The target was small ribosomal subunit protein bS20 from Bacillota.

Target sequence: MANIKSQKKRILTNAKSNDINTARRTRVKNLTKEFMTFIEAKDIAGAEAKLPELVSELMSSDIMHKKSSSRKIAYASRLLDELKKQA

Starting minibinder sequence: MSEEERREVLARAFGLYASLQLELAADAQREGDEEDYEESYAEAGRAYRRARAEAEREIVRLYRRIFAALENGDDDDAERFLERLEEKQERLQ

Predicted complex (target, then binder):
């Protein structure tokens, strides 16, 4: 018996569009992971270098609404500011 | 920086990471990319568990609703709850 998720996958699959969207998700995923790694290690310089790359990708992608992108960017910026104040 | 302040920064960082991974999971589900969905969902779960100790009760409830919505294939609900989560996180900052 096929589940709803499997049926949605078949209906929504578009090979060309899927490849492009996968690449966008992968870039955001990698940039976010790298930023988090720098924050965990308290590497302020690394986090500062990575944040503009993350900002650029979040603002240019349509993975989420632009409002959500802006909110996440503001949140990431405040995290870095907090780390710098506590360093 | 005190150890307590460091843990708070990290908990908030994992909260950001979890919410980003949930956005990626919702996008992957909408596009039918099951492999990316499962990866992002698992990453969000791991990050949420690391952040949970610092989360407000309502934020924890919203995370649970997002995970449940994704499990049920209701990506519209997941996106709606993600927006509410961000609004709550902004007010705590």
């Amino acid at each position: 018996m096929a589940n709803i998720k499997s049926q949605k996958k078949r209906i929504l699959t578009n090979a060309k569009s899927n490849d492009i969207n996968t690449a966008r998700r992968t870039r955001v995923k990698n940039l976010t992971k790298e930023f988090m790694t720098f924050i965990e290690a308290k590497d302020i310089a690394g986090a500062e270098a990575k944040l503009p790359e993350l900002v650029s990708e979040l603002m240019s992608s349509d993975i989420m609404h632009k409002k959500s992108s802006s909110r996440k960017i503001a949140y990431a910026s405040r995290l870095l500011d907090e780390l710098k104040k506590q360093a | 920086m005190s150890e307590e302040e460091r843990r708070e920064v990290l908990a908030r960082a994992f909260g950001l990471y979890a919410s980003l991974q949930l956005e990626l999971a919702a996008d992957a589900q909408r596009e039918g990319d099951e492999e990316d969905y499962e990866e992002s969902y698992a990453e969000a779960g791991r990050a949420y568990r690391r952040a949970r100790a610092e989360a407000e009760r309502e934020i924890v409830r919203l995370y649970r609703r997002i995970f449940a919505a994704l499990e049920n294939g209701d990506d519209d609900d997941a996106e709606r709850f993600l927006e509410r989560l961000e609004e709550k996180q902004e007010r705590l900052q």

All structures and effects on binding described here were computed by a structure prediction model, not measured in a laboratory.

## Candidate 1: Q89N

Q89, in the binder's fourth helix, rested against the target's Y75. Shortening it to asparagine was predicted to diminish binding, and the starting sequence remained the working design. The complex could not be modelled reliably, so no new contacts could be assigned. Asparagine suits helices less well than glutamine and may have unsettled this segment.

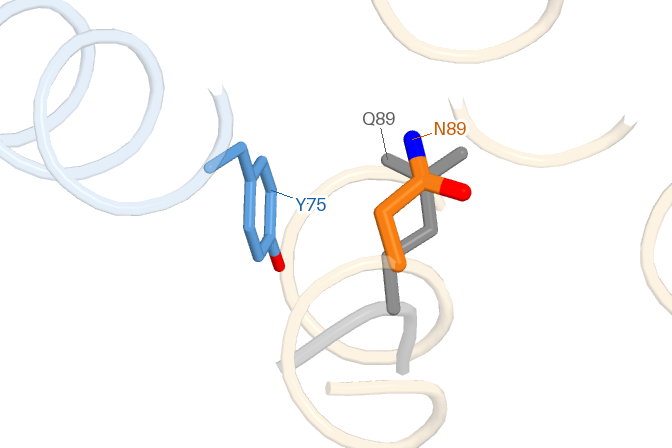
Q89N beside target Y75, with the old side chain in gray, the new one in orange and target residues in blue. Here and below, any dashes link polar atoms that lie close in one sampled model; the text goes by what most predictions agree on, which may be fewer bonds.

## Candidate 2: E31D and Q93N

E31, at the end of the binder's first helix, hydrogen-bonded to target N21, while the terminal Q93 lay against target Y75. Shortening both gave a predicted gain, and this became the working design. D31 kept the hydrogen bond and added a salt bridge to target R25, whereas N93 only grazed target Y75 and R78. The new charge pair may have helped, but neither mutation was tested alone.

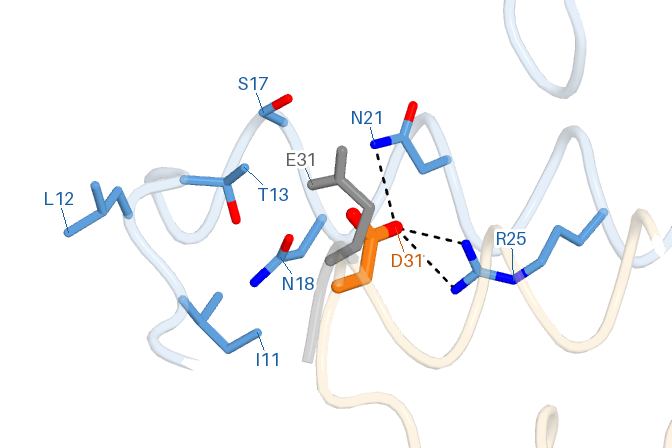
E31D among target residues including N18, N21 and R25.

## Candidate 3: L10T and R12N

In the binder's first helix, L10 leaned on target E40 and R12 made a backbone hydrogen bond with target Y75. With both replaced, predicted binding was weaker, and the pair was dropped. T10 hydrogen-bonded to target K42, N12 kept the backbone bond and touched target L79, and binder S19 gained a hydrogen bond to target K72. These contacts did not explain the loss.

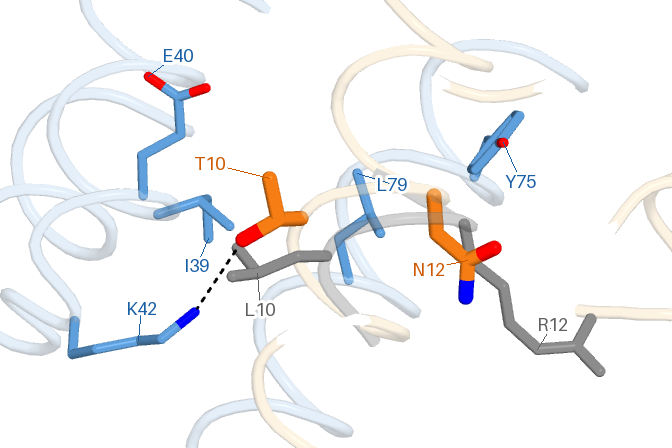
R12N and L10T with target I39, E40, K42, Y75 and L79.

## Candidate 4: E5R and L20R

Binder E5 only brushed target Q86, while L20, midway along the first helix, sat against target T32 and K72. The double arginine candidate was predicted to bind far more weakly and was discarded. No dependable binding arrangement emerged. L20R was the likelier cause, since it put a long, positive side chain in a snug site beside a target lysine.

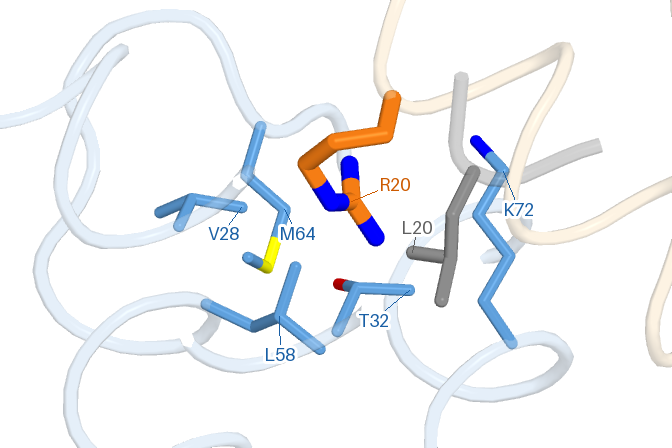
L20R with target V28, T32, L58, M64 and K72.

## Candidate 5: F14Y, G15L and L20V

Along the binder's first helix, F14 touched target M36, G15 had no lasting contact, and L20 met target T32 and K72. Together the mutations were predicted to boost binding, and all were carried forward.

Y14 retained M36 and hydrogen-bonded to target E40, as its added hydroxyl allowed. V20 kept leucine's partners, and L15 skimmed target Y75. Nearby, binder A13 traded target M36 for I39, while R12 reached target L79 and L16 reached target F35. The hydrogen bond, a helix stiffened by replacing glycine, and the adjusted packing could each have contributed.

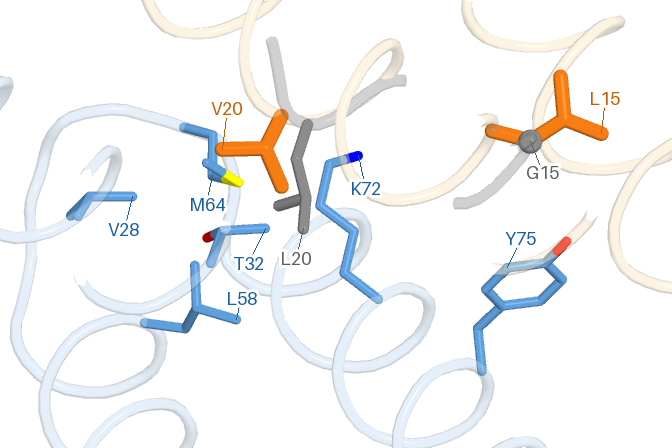
L20V and G15L with target V28, T32, L58, M64, K72 and Y75.

## Candidate 6: L16V, Y17W and E90W

Binder L16 nestled among target F35, K72, Y75, A76 and L79, and Y17 lay across target T32, K33 and M36. E90, in the fourth helix, lightly touched target R71 and R78. The combination was predicted to be deleterious and was not kept.

The binder shifted: V16 retained only Y75, W17 only K33, and W90 settled against target Y75 and R78. Binder R12, A13 and Y14 also lost contacts. Valine was probably too short for its hydrophobic site, though either tryptophan could also have displaced the binder.

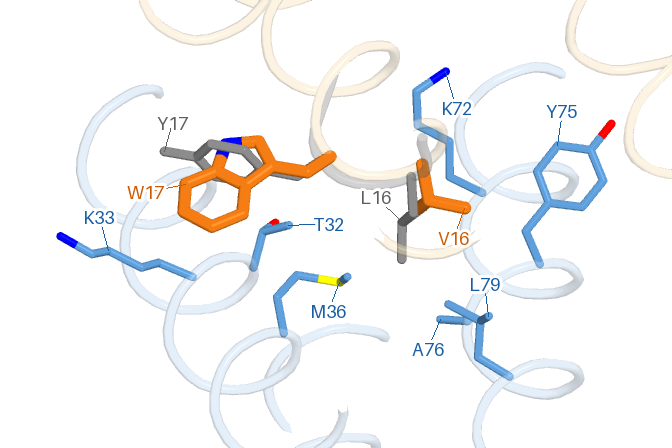
L16V and Y17W with target T32, K33, M36, K72, Y75, A76 and L79.

## Candidate 7: Q21N

Q21, in the binder's first helix, pressed against target K29. With asparagine there, predicted binding was stronger, and the mutation entered the working design. The new residue scarcely touched K29, but binder Y17 now contacted that lysine and binder S40 hydrogen-bonded to it. Binder L16 also reached target T32. The shorter side chain apparently made room for its neighbors to fit better.

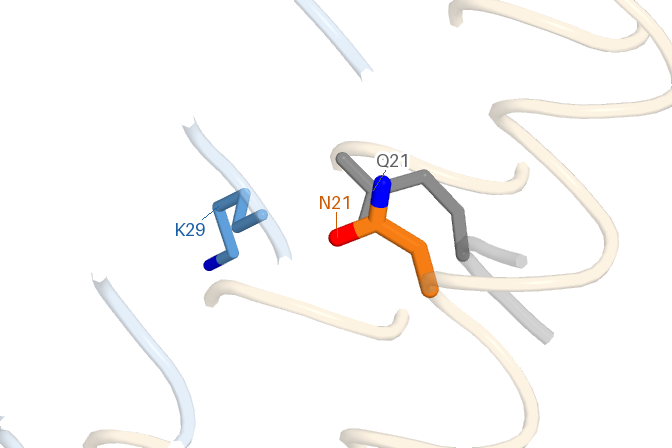
Q21N beside target K29.

## Candidate 8: D27N, D36E and Y41V

Binder D27 in the first helix and D36 in the second both formed salt bridges with target R25. D27 also touched target I63, while binder Y41 had no regular partner. The mutations were predicted to be neutral overall, and the working design stood.

N27 replaced its salt bridge with hydrogen bonds to R25 and the I63 backbone, E36 kept its bridge, and V41 stayed off the target. Binder D33 lost its links to target T22 and R25. Gains and losses in this polar network may have cancelled.

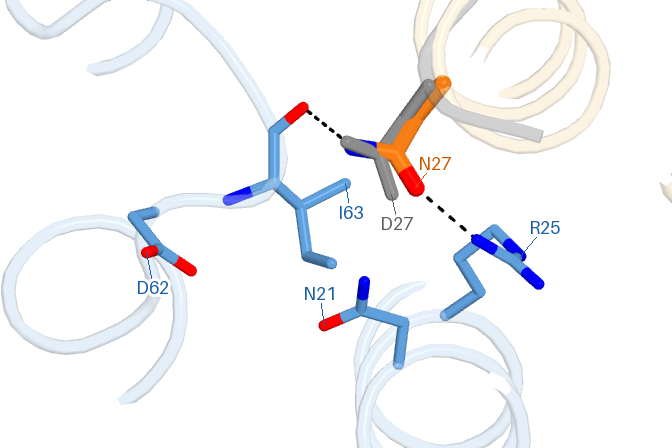
D27N with target N21, R25, D62 and I63.

## Candidate 9: N21V and A28D

In the binder's first helix, N21 grazed target K29 and A28 lay against target R25. Changing both brought a large predicted loss, so neither was retained. V21 contacted K29, D28 formed a salt bridge with R25, and binder E43 formed one with K29. However, binder S40 lost its hydrogen bond to K29, and L16 lost target T32 and L79. The added charge pairs seemingly could not compensate for poorer seating of the helix.

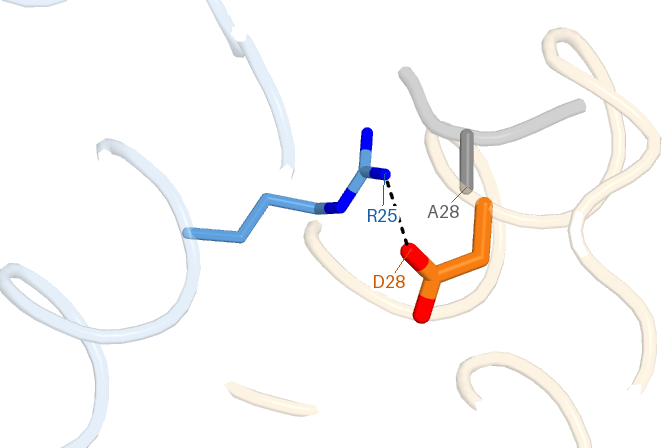
A28D beside target R25.

## Candidate 10: Y17R

The ring of binder Y17 spanned target K29, T32, K33 and M36. Arginine in its place was predicted to diminish binding sharply and was rejected. R17 kept all but K29, yet brought its positive charge close to K33. Binder A13, Y14 and L16 lost contact with target I39, E40 and T32, respectively. Charge repulsion and the loss of a flat ring that could lie along lysine side chains were the likely reasons.

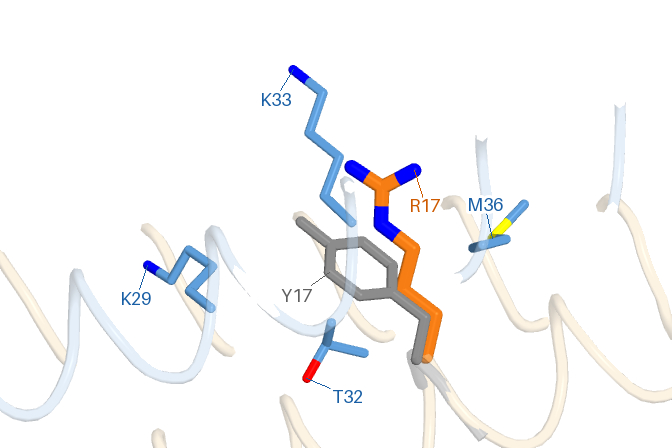
Y17R with target K29, T32, K33 and M36.

## Candidate 11: L16W and E23H

Binder L16 touched target T32, F35, Y75, A76 and L79. Two turns further along, E23 touched target M64, hydrogen-bonded to S68 and formed a salt bridge with K72. Predicted binding was essentially unchanged, and the pair was not adopted.

W16 kept leucine's partners, reached target L54 and hydrogen-bonded to the K72 backbone. H23 retained only M64, and binder R12 lost its backbone bond with target Y75. The site evidently had room for a larger hydrophobic residue, whose benefit may have been offset by the lost polar contacts.

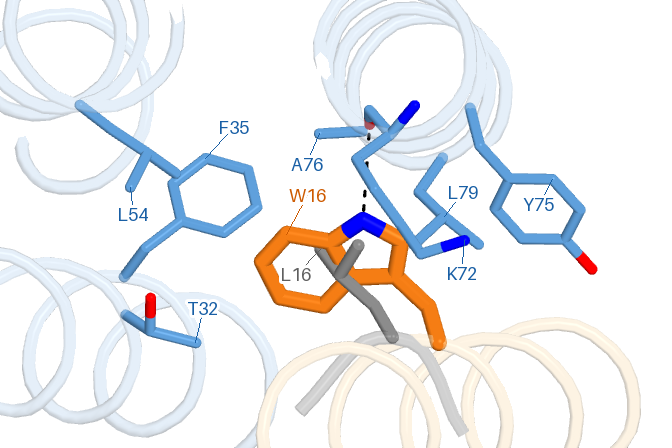
L16W with target T32, F35, L54, K72, Y75, A76 and L79.

## Candidate 12: L24R, D31E and D36E

Binder L24 sat among target R25, V28, K29 and I63. Binder D31 and D36 both paired with R25, and D31 also hydrogen-bonded to target N14 and N21. This candidate was predicted to bind much more weakly and was abandoned. The model could not place it with confidence. Glutamate had been accommodated at both 31 and 36 before, so suspicion fell on R24, a positive charge in a greasy site flanked by basic residues.

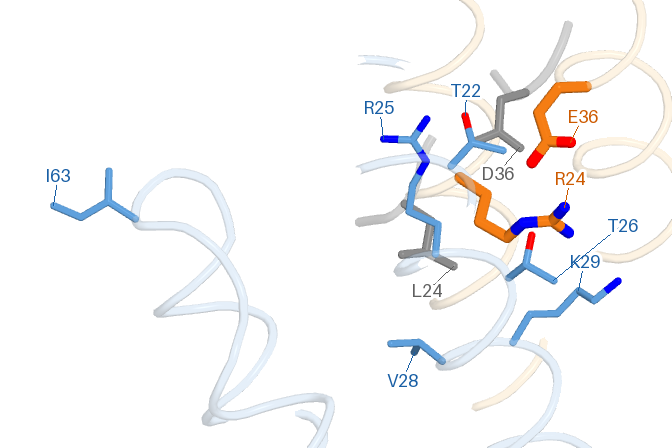
L24R and D36E with target T22, R25, T26, V28, K29 and I63.

## Candidate 13: A13E

A13, in the binder's first helix, fitted against target I39. Glutamate there was predicted to be severely deleterious, and alanine stayed. No trustworthy complex was obtained. A larger, charged side chain probably could not fit against this hydrophobic patch without shedding water and approaching the like charge of target E40.

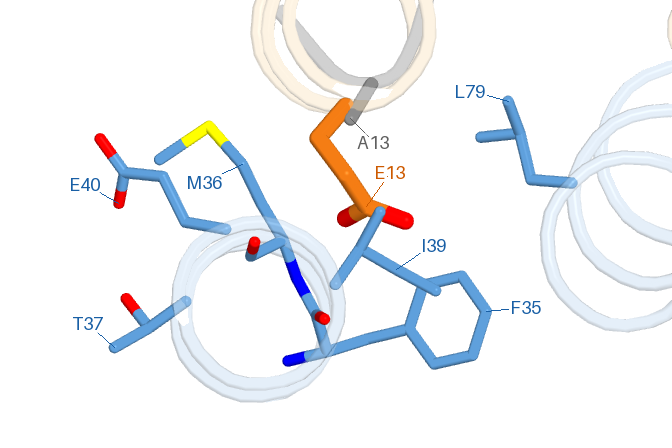
A13E laid onto the working design's pose, with target F35, M36, T37, I39, E40 and L79.

## Candidate 14: D31Y

Binder D31 hydrogen-bonded to target N14 and N21 and formed a salt bridge with R25. Tyrosine produced no clear predicted gain or loss and was not carried forward. Y31 gave up those interactions to rest on target N18, and binder R30 lost its hydrogen bond to the target's I63 backbone. The salt bridge thus appeared dispensable, perhaps because other binder aspartates were available to R25.

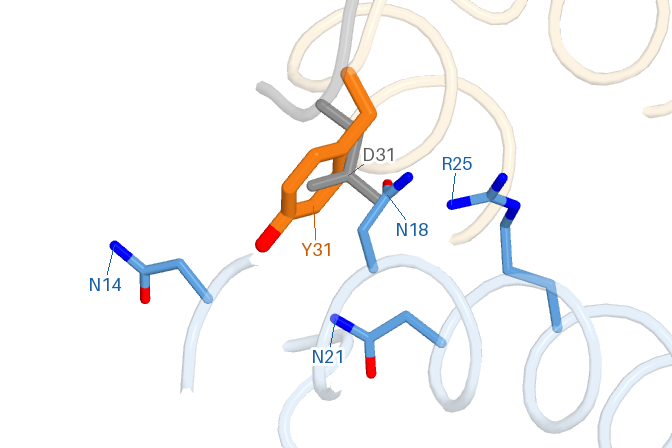
D31Y with target N14, N18, N21 and R25.

## Candidate 15: V9L and L10T

Early in the binder's first helix, V9 made glancing contact with target I39, L79, E82 and Q86, while L10 leaned on target E40. The pair was predicted to be beneficial and joined the working design.

L9 packed firmly among target I39, L79, E82 and L83. T10 kept E40 and hydrogen-bonded to target K42, while binder A13 regained target M36. Leucine probably filled space that valine had left open. T10 had made the same bond in candidate 3, a predicted loss, which pointed toward V9L without isolating it.

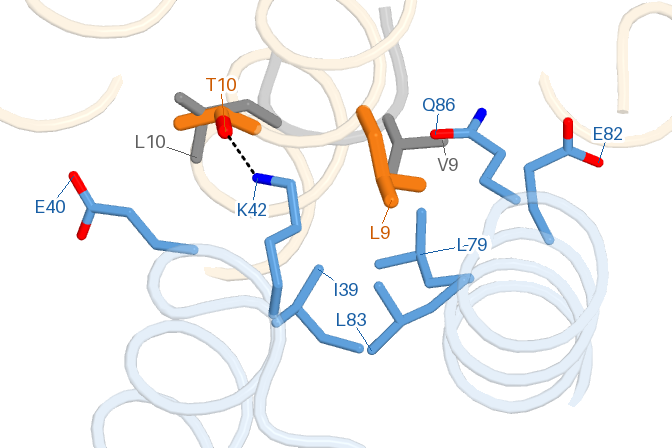
V9L and L10T with target I39, E40, K42, L79, E82, L83 and Q86.

## Candidate 16: R6E, S19V and E23D

In the binder's first helix, R6 touched target K42, S19 brushed target K72, and E23 contacted target M64 and paired with K72. The mutations left predicted binding about level and were set aside. E6 and V19 kept the same partners, while D23 preserved the salt bridge and hydrogen-bonded to target S68. Either acid seemed adequate at 23, and the charge reversal at 6 created no salt bridge.

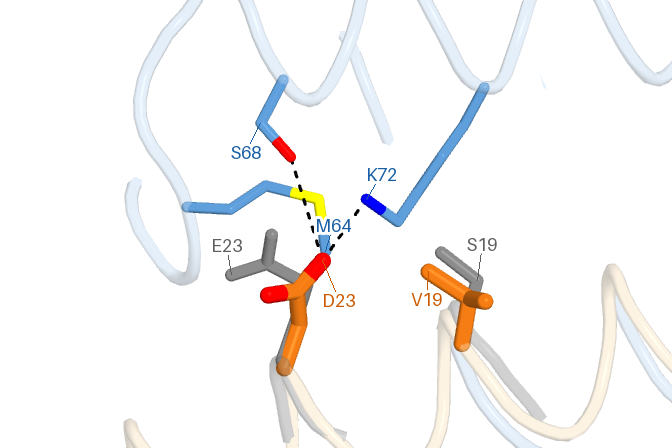
E23D and S19V with target M64, S68 and K72.

## Candidate 17: E39D and D75F

E39, in the binder's second helix, hardly reached target K29, and D75, in the fourth, had no persistent target contact. The candidate was predicted to bind about as tightly as the working design, which was retained. D39 remained marginal and F75 found no partner, so both positions probably lay too far out to matter.

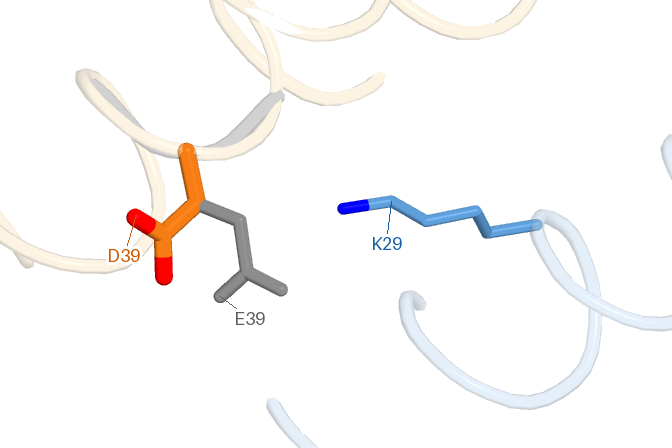
E39D near target K29.

## Candidate 18: Q89M

Binder Q89 still rested against target Y75. Methionine was predicted to be neutral and was not taken up. M89 made no sustained target contact, suggesting that touching Y75 from here was unnecessary. The predicted loss with Q89N may therefore have reflected helix stability, which methionine supports well.

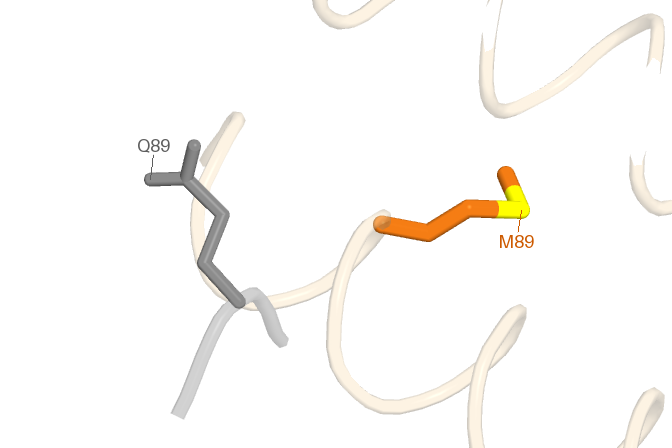
Q89M with the old binder laid onto the new pose and no target residue close enough to be drawn.

## Candidate 19: E5Q and R12N

Binder E5 skimmed target Q86, while R12 touched target L79 and made its backbone hydrogen bond with Y75. Predicted binding held steady, and the working design was left unchanged. Q5 sat more closely against Q86, and N12 lost L79 but kept the backbone bond. The arginine side chain seemed to add little in this setting.

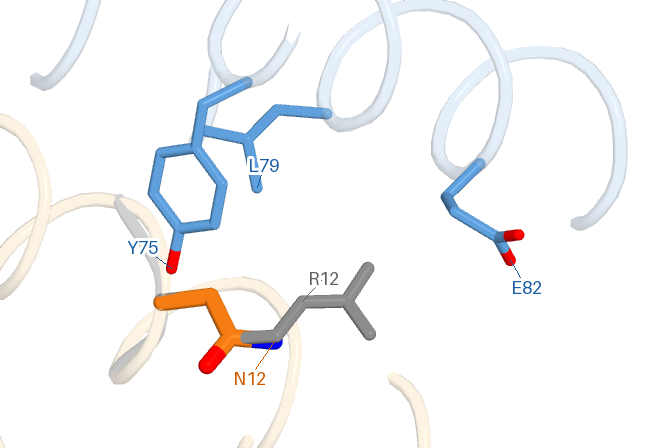
R12N with target Y75, L79 and E82.

## The resulting design

The best design was candidate 15, which carried V9L, L10T, F14Y, G15L, L20V, Q21N, E31D and Q93N. It was predicted to bind far more tightly than the starting design, through a confidently modelled interface.

Final sequence: MSEEERRELTARAYLLYASVNLELAADAQRDGDEEDYEESYAEAGRAYRRARAEAEREIVRLYRRIFAALENGDDDDAERFLERLEEKQERLN

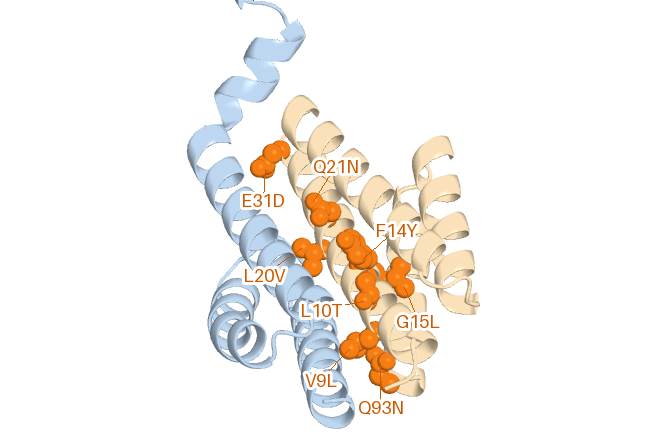
The whole final complex, with the target in pale blue, the binder in pale orange and side chains that differ from the start as orange spheres.

## What the target favored

The predictions favored a largely nonpolar face on the binder's first helix. This meant leucine at 9 against target I39, L79 and L83, a small residue at 13, and leucine or a larger hydrophobic residue at 16 near target F35, Y75 and L79. Tyrosine suited 17, across target K29, T32, K33 and M36, with compact aliphatic residues at 20 and 24.

Around that face, they favored a short amide at 21, which left target K29 accessible. The best design also had hydroxyl groups at 10 and 14 for target K42 and E40. Its acidic residues at 27, 31, 33 and 36 faced target R25, those at 23 and 86 faced K72, and E87 faced R71. The acids tested at this rim were often replaceable, and extra salt bridges did not guarantee a predicted gain.

Above all, the predictions argued against charge within the nonpolar face. The clearest cases were glutamate at 13 and arginine at 17, with arginine at 20 and 24 implicated only alongside other mutations. Asparagine at 89 was also disfavored, as were the combinations that shortened L16 or placed valine at 21 with aspartate at 28.